An arginine stands on a helix of our target, its positive charge right next to an oily methionine. The target is an archaeal protein containing a polymerase nucleotidyl transferase domain, and we approach it with a helical minibinder of 64 residues. All structures and binding effects here are computed rather than measured, and may be mistaken.

The target sequence: MLQESTIIEVAKVFFKEPTQEHYLKEISKKADVAHTSVKKHLEKLTNEGIIKETIQKKGSRNFPVYTANVDGGAYKRMKRGYNRDNLSLYGLLNFLSIKLMPRTLVLFGSYARGEDTEDSDIDIFVEAKKKDMDLSSYEKYSEFNRKIQIHFSEKFKELPKELKNNIVNGVVLKGYLEAY

The starting binder: MTEEQKQAILKRFDELADEQYRALRAQHDADGGASGDSALEVKFIHHFQQRASKAELKRILAKL

Folding the sequences together gives this model.
């Protein structure tokens, strides 16, 4: 279990910072995984299409640079799983369920599709009566590190058409969505 | 519930998760990847699901 999970810790570096260029030594430090293991994991992640390797020249030296393959299907599928895990891991989903007693919770937008960047919001639709909440403690977790936008409606059908379209293409986290 | 009982439940959860992963992987290997998912993808999806489920279990146990 622990040895198998170190490739996942390497992948998380790219999930947390999908727009950044990454380097072997930096990745090893952020993932807390030995250099030799990181090198093997980067080869596998590259071969699976989750990340990309390019060679940069700095002065007379060449060195590999790694970036998230944000347009790749494999990357997006893994990112979606990671994003869903984060909602449960820190108890956000449980908090919303208990606090709001919603008929429906839907994750939507780029975070739901695994297309989010560091600046993307986490968009959650809540079919319930609006309540004031302070989500700042959740927004500060390193796996989030972004704004959490809650979209309330007691009646999904009364939302603007574009918002309804985004929500119906989301992921139902709790309950079910009666779209029409 | 005692702390020893809580740890035994968490240990059993981990054992079941490992058994489930091995079964999913054996199915995937026997299937030749017919679902279109790679072996790495099976590993990631299972890992995230089990981590999320364990976190929920821990929250339930904290109330007992």
């Amino acid at each position: 279990m622990l040895q198998e999970s170190t490739i996942i810790e390497v992948a998380k570096v790219f999930f947390k910072e999908p727009t950044q260029e990454h380097y072997l030594k930096e990745i090893s430090k952020k993932a807390d995984v030995a250099h030799t293991s990181v090198k093997k994991h980067l080869e596998k992640l590259t071969n699976e299409g989750i990340i990309k390797e390019t060679i940069q020249k700095k002065g007379s030296r060449n060195f590999p640079v790694y970036t998230a393959n944000v347009d790749g299907g494999a990357y997006k599928r893994m990112k979606r799983g990671y994003n869903r895990d984060n909602l449960s891991l820190y108890g956000l989903l449980n908090f919303l369920s208990i606090k709001l007693m919603p008929r429906t919770l839907v994750l939507f937008g780029s975070y739901a599709r695994g297309e989010d960047t560091e600046d993307s919001d986490i968009d959650i639709f809540v079919e319930a009566k609006k309540k004031d909440m302070d989500l700042s403690s959740y927004e500060k977790y390193s796996e989030f590190n972004r704004k959490i936008q809650i979209h309330f409606s007691e009646k999904f059908k009364e939302l603007p058409k574009e918002l309804k379209n985004n929500i119906v293409n989301g992921v139902v986290l709790k309950g079910y969505l009666e779209a029409y | 519930m005692t702390e020893e009982q809580k740890q035994a439940i968490l240990k059993r959860f981990d054992e079941l998760a490992d058994e489930q992963y091995r079964a999913l992987r054996a199915q995937h290997d026997a299937d030749g990847g017919a679902s279109g998912d790679s072996a790495l993808e099976v590993k990631f999806i299972h890992h995230f699901q089990q981590r999320a489920s364990k976190a929920e279990l821990k929250r339930i146990l904290a109330k007992l």

Each trial edits the best design so far, which we call the parent. At the outset, the prediction cannot place the binder on the target with any certainty.

Does Asp18Val, in the binder's first helix, make for a better or a worse binder?

Result: A worse binder, by prediction. Valine removes a negative charge and, with its branched side chain, is a mediocre helix former. Neither version has a dependable placement, though, so contacts cannot explain the loss. We keep Asp18.

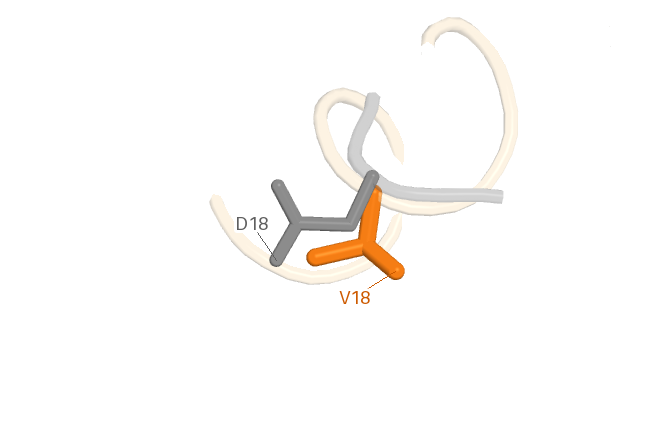
Asp18Val in superimposed binders, with the old side chain gray and the new one orange; target residues, blue in close-ups, are too distant to be drawn here. Throughout, dashed lines are the polar contacts of just the one model drawn; some don't hold up in repeat predictions, and the text doesn't count them.

How does the variant with Glu41Gln, in the second helix, bind compared with the parent?

Result: It is predicted to bind more weakly. Glutamine keeps the size of glutamate but drops its charge. That suggests the charge is useful, although neither model is settled enough to show a partner for it. Glu41 stays.

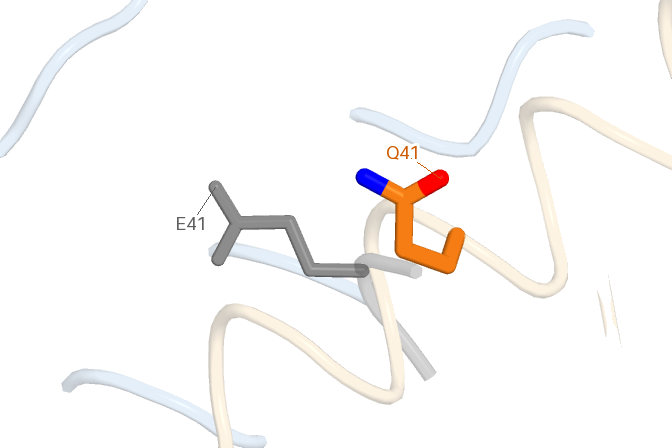
Glu41Gln in superimposed binders, with no target residue near enough to draw.

What's the verdict on Ser38Glu, in the loop between the binder's helices?

Result: Unfavourable, with weaker predicted binding. A small hydroxyl side chain gives way to a longer, negatively charged one. With the binder's position still uncertain, we cannot tell whether size or charge is responsible, and we retain the serine.

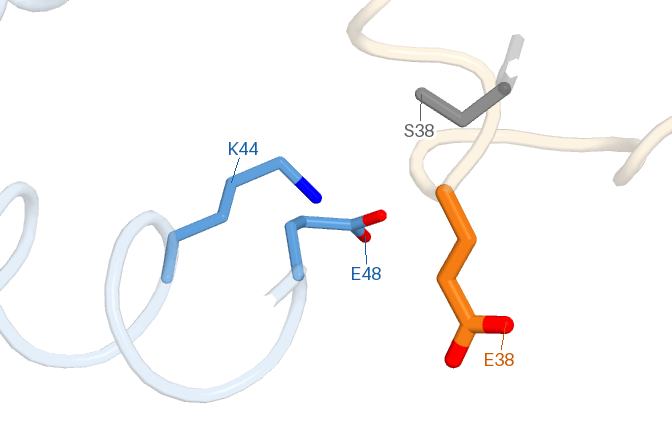
Ser38Glu in superimposed binders, with the target's Lys44 and Glu48.

What do Asp18Trp and Arg51Tyr, one in each helix, together do to binding?

Result: They are predicted to impair it. Both exchange a charged side chain for an aromatic one, which generally needs a fitting surface to lie against. We have no trustworthy contacts to inspect and cannot divide the blame. Neither edit is kept.

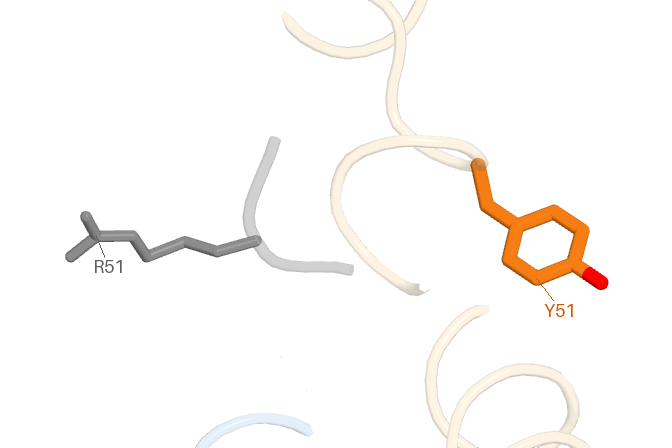
Arg51Tyr in superimposed binders, with no target residue within drawing range.

Does Phe48Arg, in the second helix, hurt binding?

Result: Yes, it hurts predicted binding. A hydrophobic ring becomes a flexible, charged side chain that is costly to bury. That would matter if this position faces oily target residues, but neither model establishes where it sits. Phe48 remains.

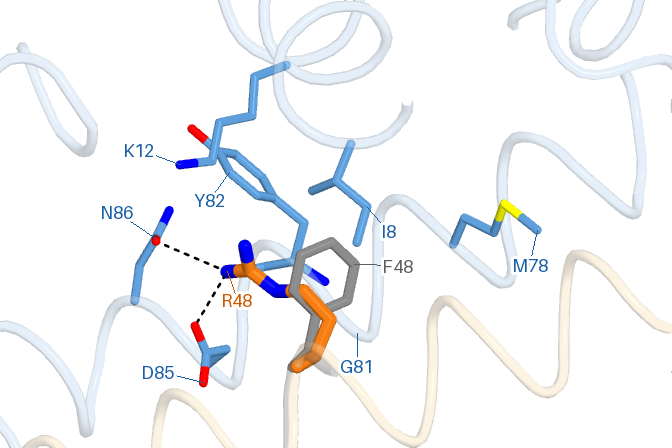
Phe48Arg, with target residues including Ile8, Met78, Tyr82 and Asp85.

Is the variant with Arg59Gln, near the end of the second helix, a stronger binder?

Result: No, it is expected to be weaker. Glutamine can still donate hydrogen bonds, but it is shorter than arginine and uncharged. The docking is too uncertain to say which difference counts, and the parent keeps its arginine.

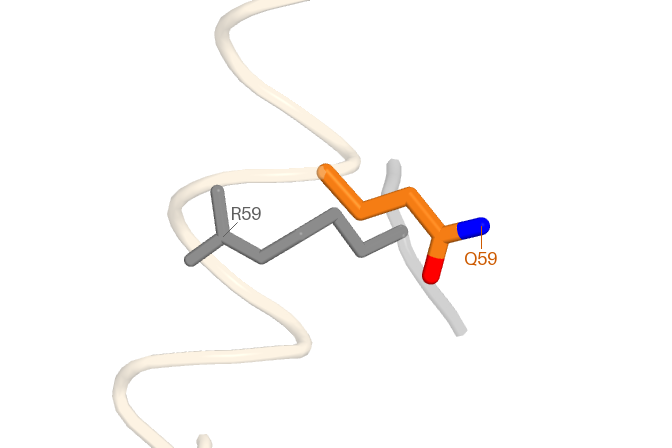
Arg59Gln in superimposed binders, with no target residue close enough to appear.

Would you judge that Leu40Trp, early in the second helix, gives a better or a worse binder?

Result: A worse binder, as modelled. Both side chains are hydrophobic, so the bulk or shape of tryptophan may be the trouble, though no reliable contacts confirm this. The starting design is still our parent.

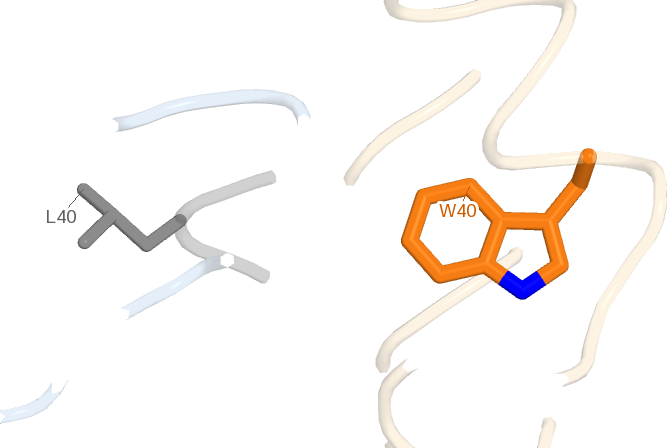
Leu40Trp in superimposed binders, with no target residue near enough to show.

How does the variant with Arg51Met, in the second helix, bind compared with the parent?

Result: It is predicted to bind more tightly, and it becomes the parent. The binder now takes up a well-defined position on the target, yet Met51 itself only grazes the target's Leu89.

So light a contact hardly explains the gain. Perhaps arginine's charge is unwelcome beside this part of the target, while a neutral, flexible methionine is easily accommodated. Tyrosine also removed that charge, in a variant that fared worse, but it came with Asp18Trp, so we cannot judge it alone.

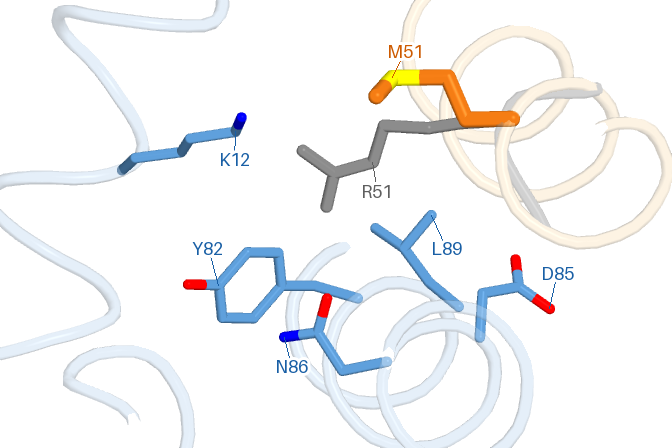
Arg51Met, with the target's Lys12, Tyr82, Asp85, Asn86 and Leu89.

What's the verdict on Gln49Thr together with Arg59Lys, both in the second helix?

Result: Strongly unfavourable, with far weaker predicted binding. In the parent, Gln49 has a backbone hydrogen bond with the target's Asp85, and Arg59 hydrogen-bonds to the backbone of the target's Ser88 and Leu89. The variant no longer has a dependable placement and is set aside.

Lysine keeps the positive charge but lacks arginine's broad, flat array of hydrogen-bond donors. Since glutamine also fared worse at position 59, that geometry may matter. Threonine, however, is shorter than glutamine and less comfortable in a helix, so either edit could cause the loss.

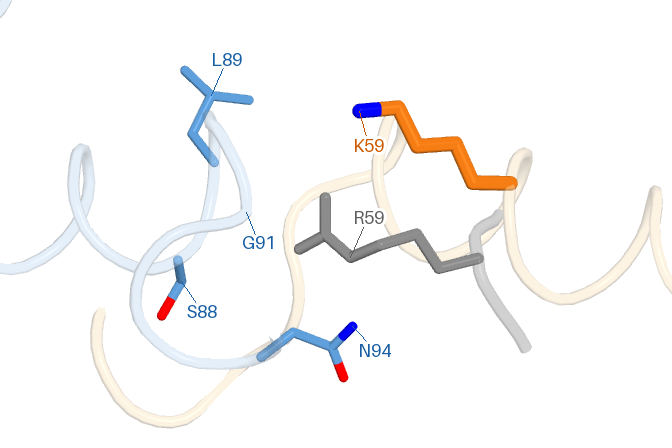
Arg59Lys in superimposed binders, with the target's Ser88, Leu89, Gly91 and Asn94.

What does His47Phe, midway along the second helix, do to binding?

Result: It severely impairs predicted binding. The parent's His47 rests against the target's Ile8, whereas the variant cannot be docked with confidence. You might expect an oilier ring to suit an isoleucine, and the contacts do not explain why it fails. Histidine's smaller size or its polar nitrogens may be needed, and we keep it.

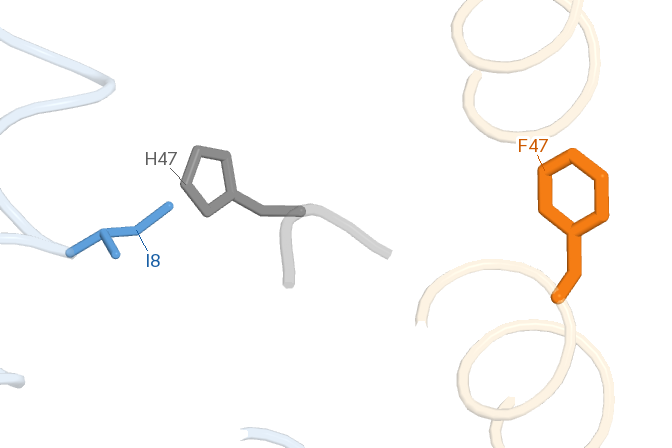
His47Phe in superimposed binders, with the target's Ile8.

Does Glu41Asp, in the second helix, hurt binding?

Result: Yes, it is predicted to hurt badly. In the parent, Glu41 forms a salt bridge with the target's Arg77 while lying against its Ala74 and Met78. With aspartate, the binder's position becomes uncertain again.

Aspartate has the same charge but is one carbon shorter, so it probably cannot both cover the oily surface and reach the arginine. Recall that glutamine, with the length but no charge, also lost ground. Together these trials suggest that position 41 needs both properties, and glutamate stays.

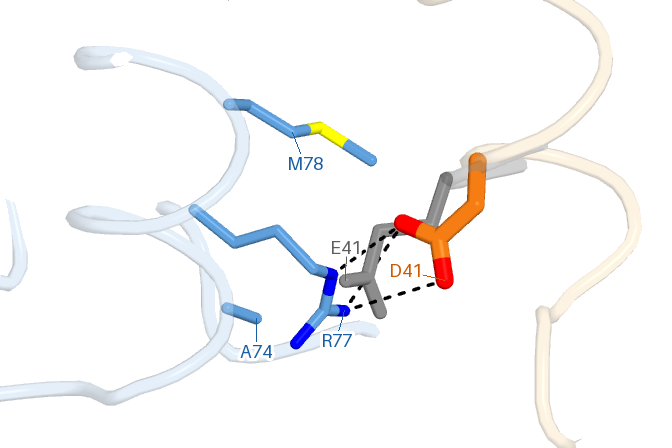
Glu41Asp, with the target's Ala74, Arg77 and Met78.

Is the variant with Ile45Gln, one helical turn further along, a stronger binder?

Result: Yes, stronger in the prediction, and we carry it forward. Isoleucine and glutamine each only brush the target's Asp85, so the contacts offer no explanation. One possibility lies within the binder: isoleucine branches right beside the backbone, and a side chain without that branch may sit more easily in this helix.

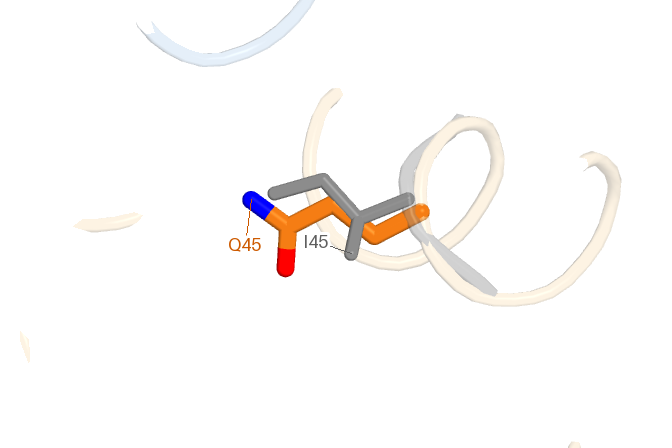
Ile45Gln, with no target residue close enough to be drawn.

Could you assess whether Phe44Gly, in the second helix, makes a better or a worse binder?

Result: Neither; predicted binding stays comparable. Phe44 nestles among the target's Ile7, Ile8, Ala11, Phe15 and Met78, while glycine scarcely reaches Ile8. Other contacts shift, however. The binder's Phe48 leaves the target's Phe15 and gains its Met78 and Gly81, and the binder's Ala52 comes against the target's Ser88.

This rearrangement may make up for the missing ring, which warns us that a well-packed residue need not be indispensable. With no gain, the parent keeps Phe44.

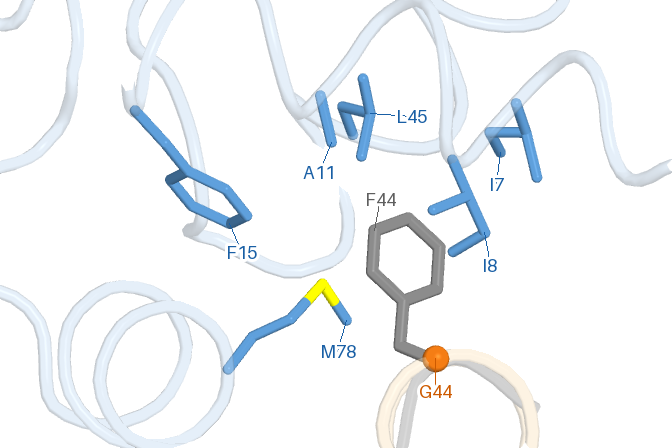
Phe44Gly, with the target's Ile7, Ile8, Ala11, Phe15, Leu45 and Met78.

How does the variant with Asp37Leu in the loop and Phe44Leu in the second helix compare with the parent?

Result: It is computed to bind more tightly, and both edits pass into the parent. Asp37 had a salt bridge with the target's Arg77, which Leu37 merely skims. Leu44 still packs against the target's Ile8 and Met78 but gives up the ring's other contacts, and the binder's Phe48 loses its packing with Ile8.

These losses do not account for an improvement. A salt bridge from a flexible loop may be worth little, and a smaller residue at position 44 may let the helix settle more comfortably. Neither edit is tried alone, so neither can claim the credit.

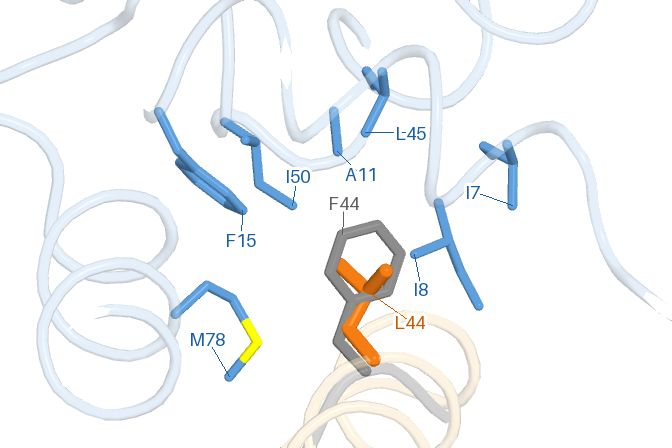
Phe44Leu, with target residues including Ile7, Ile8, Phe15, Ile50 and Met78.

What's the verdict on the neighbouring edits Leu44Gly and Gln45Leu?

Result: Favourable: predicted binding improves, and we keep both. Where Leu44 packed against the target's Ile8 and Met78, glycine makes only glancing contact. The parent's Gln45 just reaches the target's Met78, while Leu45 lightly touches its Arg77, Met78, Gly81 and Asp85. Elsewhere, the binder's Leu40 trades the target's Lys44 for Ile50, and its Phe48 regains the target's Ile8.

Less bulk at position 44 may let the surrounding hydrophobic residues fit better. Leucine, like glutamine, also avoids a branch beside the backbone at position 45. Glycine alone was neutral in an earlier parent, so we credit the pair.

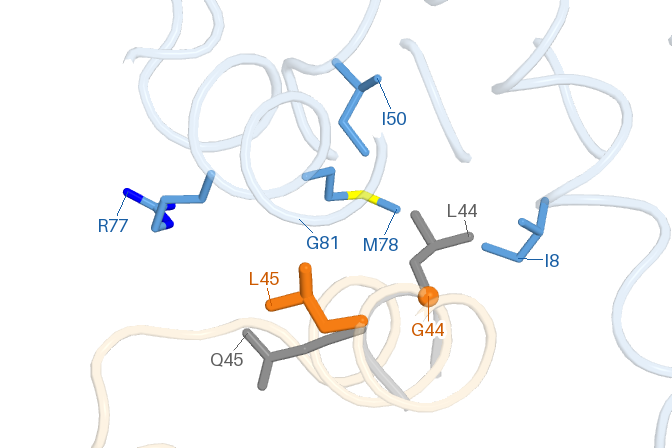
Leu44Gly and Gln45Leu, with the target's Ile8, Ile50, Arg77, Met78 and Gly81.

This variant is the best design overall. It differs from the start by Asp37Leu, Phe44Gly, Ile45Leu and Arg51Met, and it is predicted to bind far better, with a confidently modelled interface.

The final sequence: MTEEQKQAILKRFDELADEQYRALRAQHDADGGASGLSALEVKGLHHFQQMASKAELKRILAKL

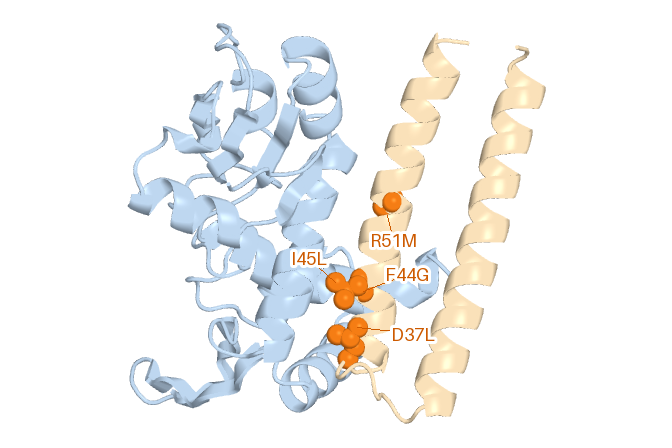
The whole final complex, with the target pale blue, the binder pale orange and the side chains that differ from the start as orange spheres.

What, then, does this target want from a binder? The predictions favor a helix that lays hydrophobic side chains along the target and secures them with polar contacts. At the centre, the binder's Phe48 sits among the target's Ile8, Phe15, Met78, Tyr82 and Asp85. To one side, the binder's Leu40 meets the target's Ile7, Glu48 and Ile50. To the other, its small Ala52 and Ala55, both untested, lie against the target's Leu89.

For the polar contacts, the predictions favor a glutamate at binder position 41, long enough to cross the target's Met78 and pair with Arg77, and an arginine at 59 to bond with the target's backbone at Ser88 and Leu89. The binder's Gln49 adds a backbone hydrogen bond with the target's Asp85. Its Ser38 hydrogen-bonds to the target's Glu48, which a glutamate in its place would probably repel. Around these, the favored binder has histidine at 47, methionine at 51, and glycine at 44 paired with leucine at 45.

The predictions argue against arginine at binder positions 48 and 51, tryptophan at 40 and phenylalanine at 47, and against shortening or neutralizing Glu41. They also caution us against judging a residue by its contacts alone: the well-packed ring at 44 is dispensable, while an edit at 51, at the very fringe of the interface, gives the binder a defined place on the target.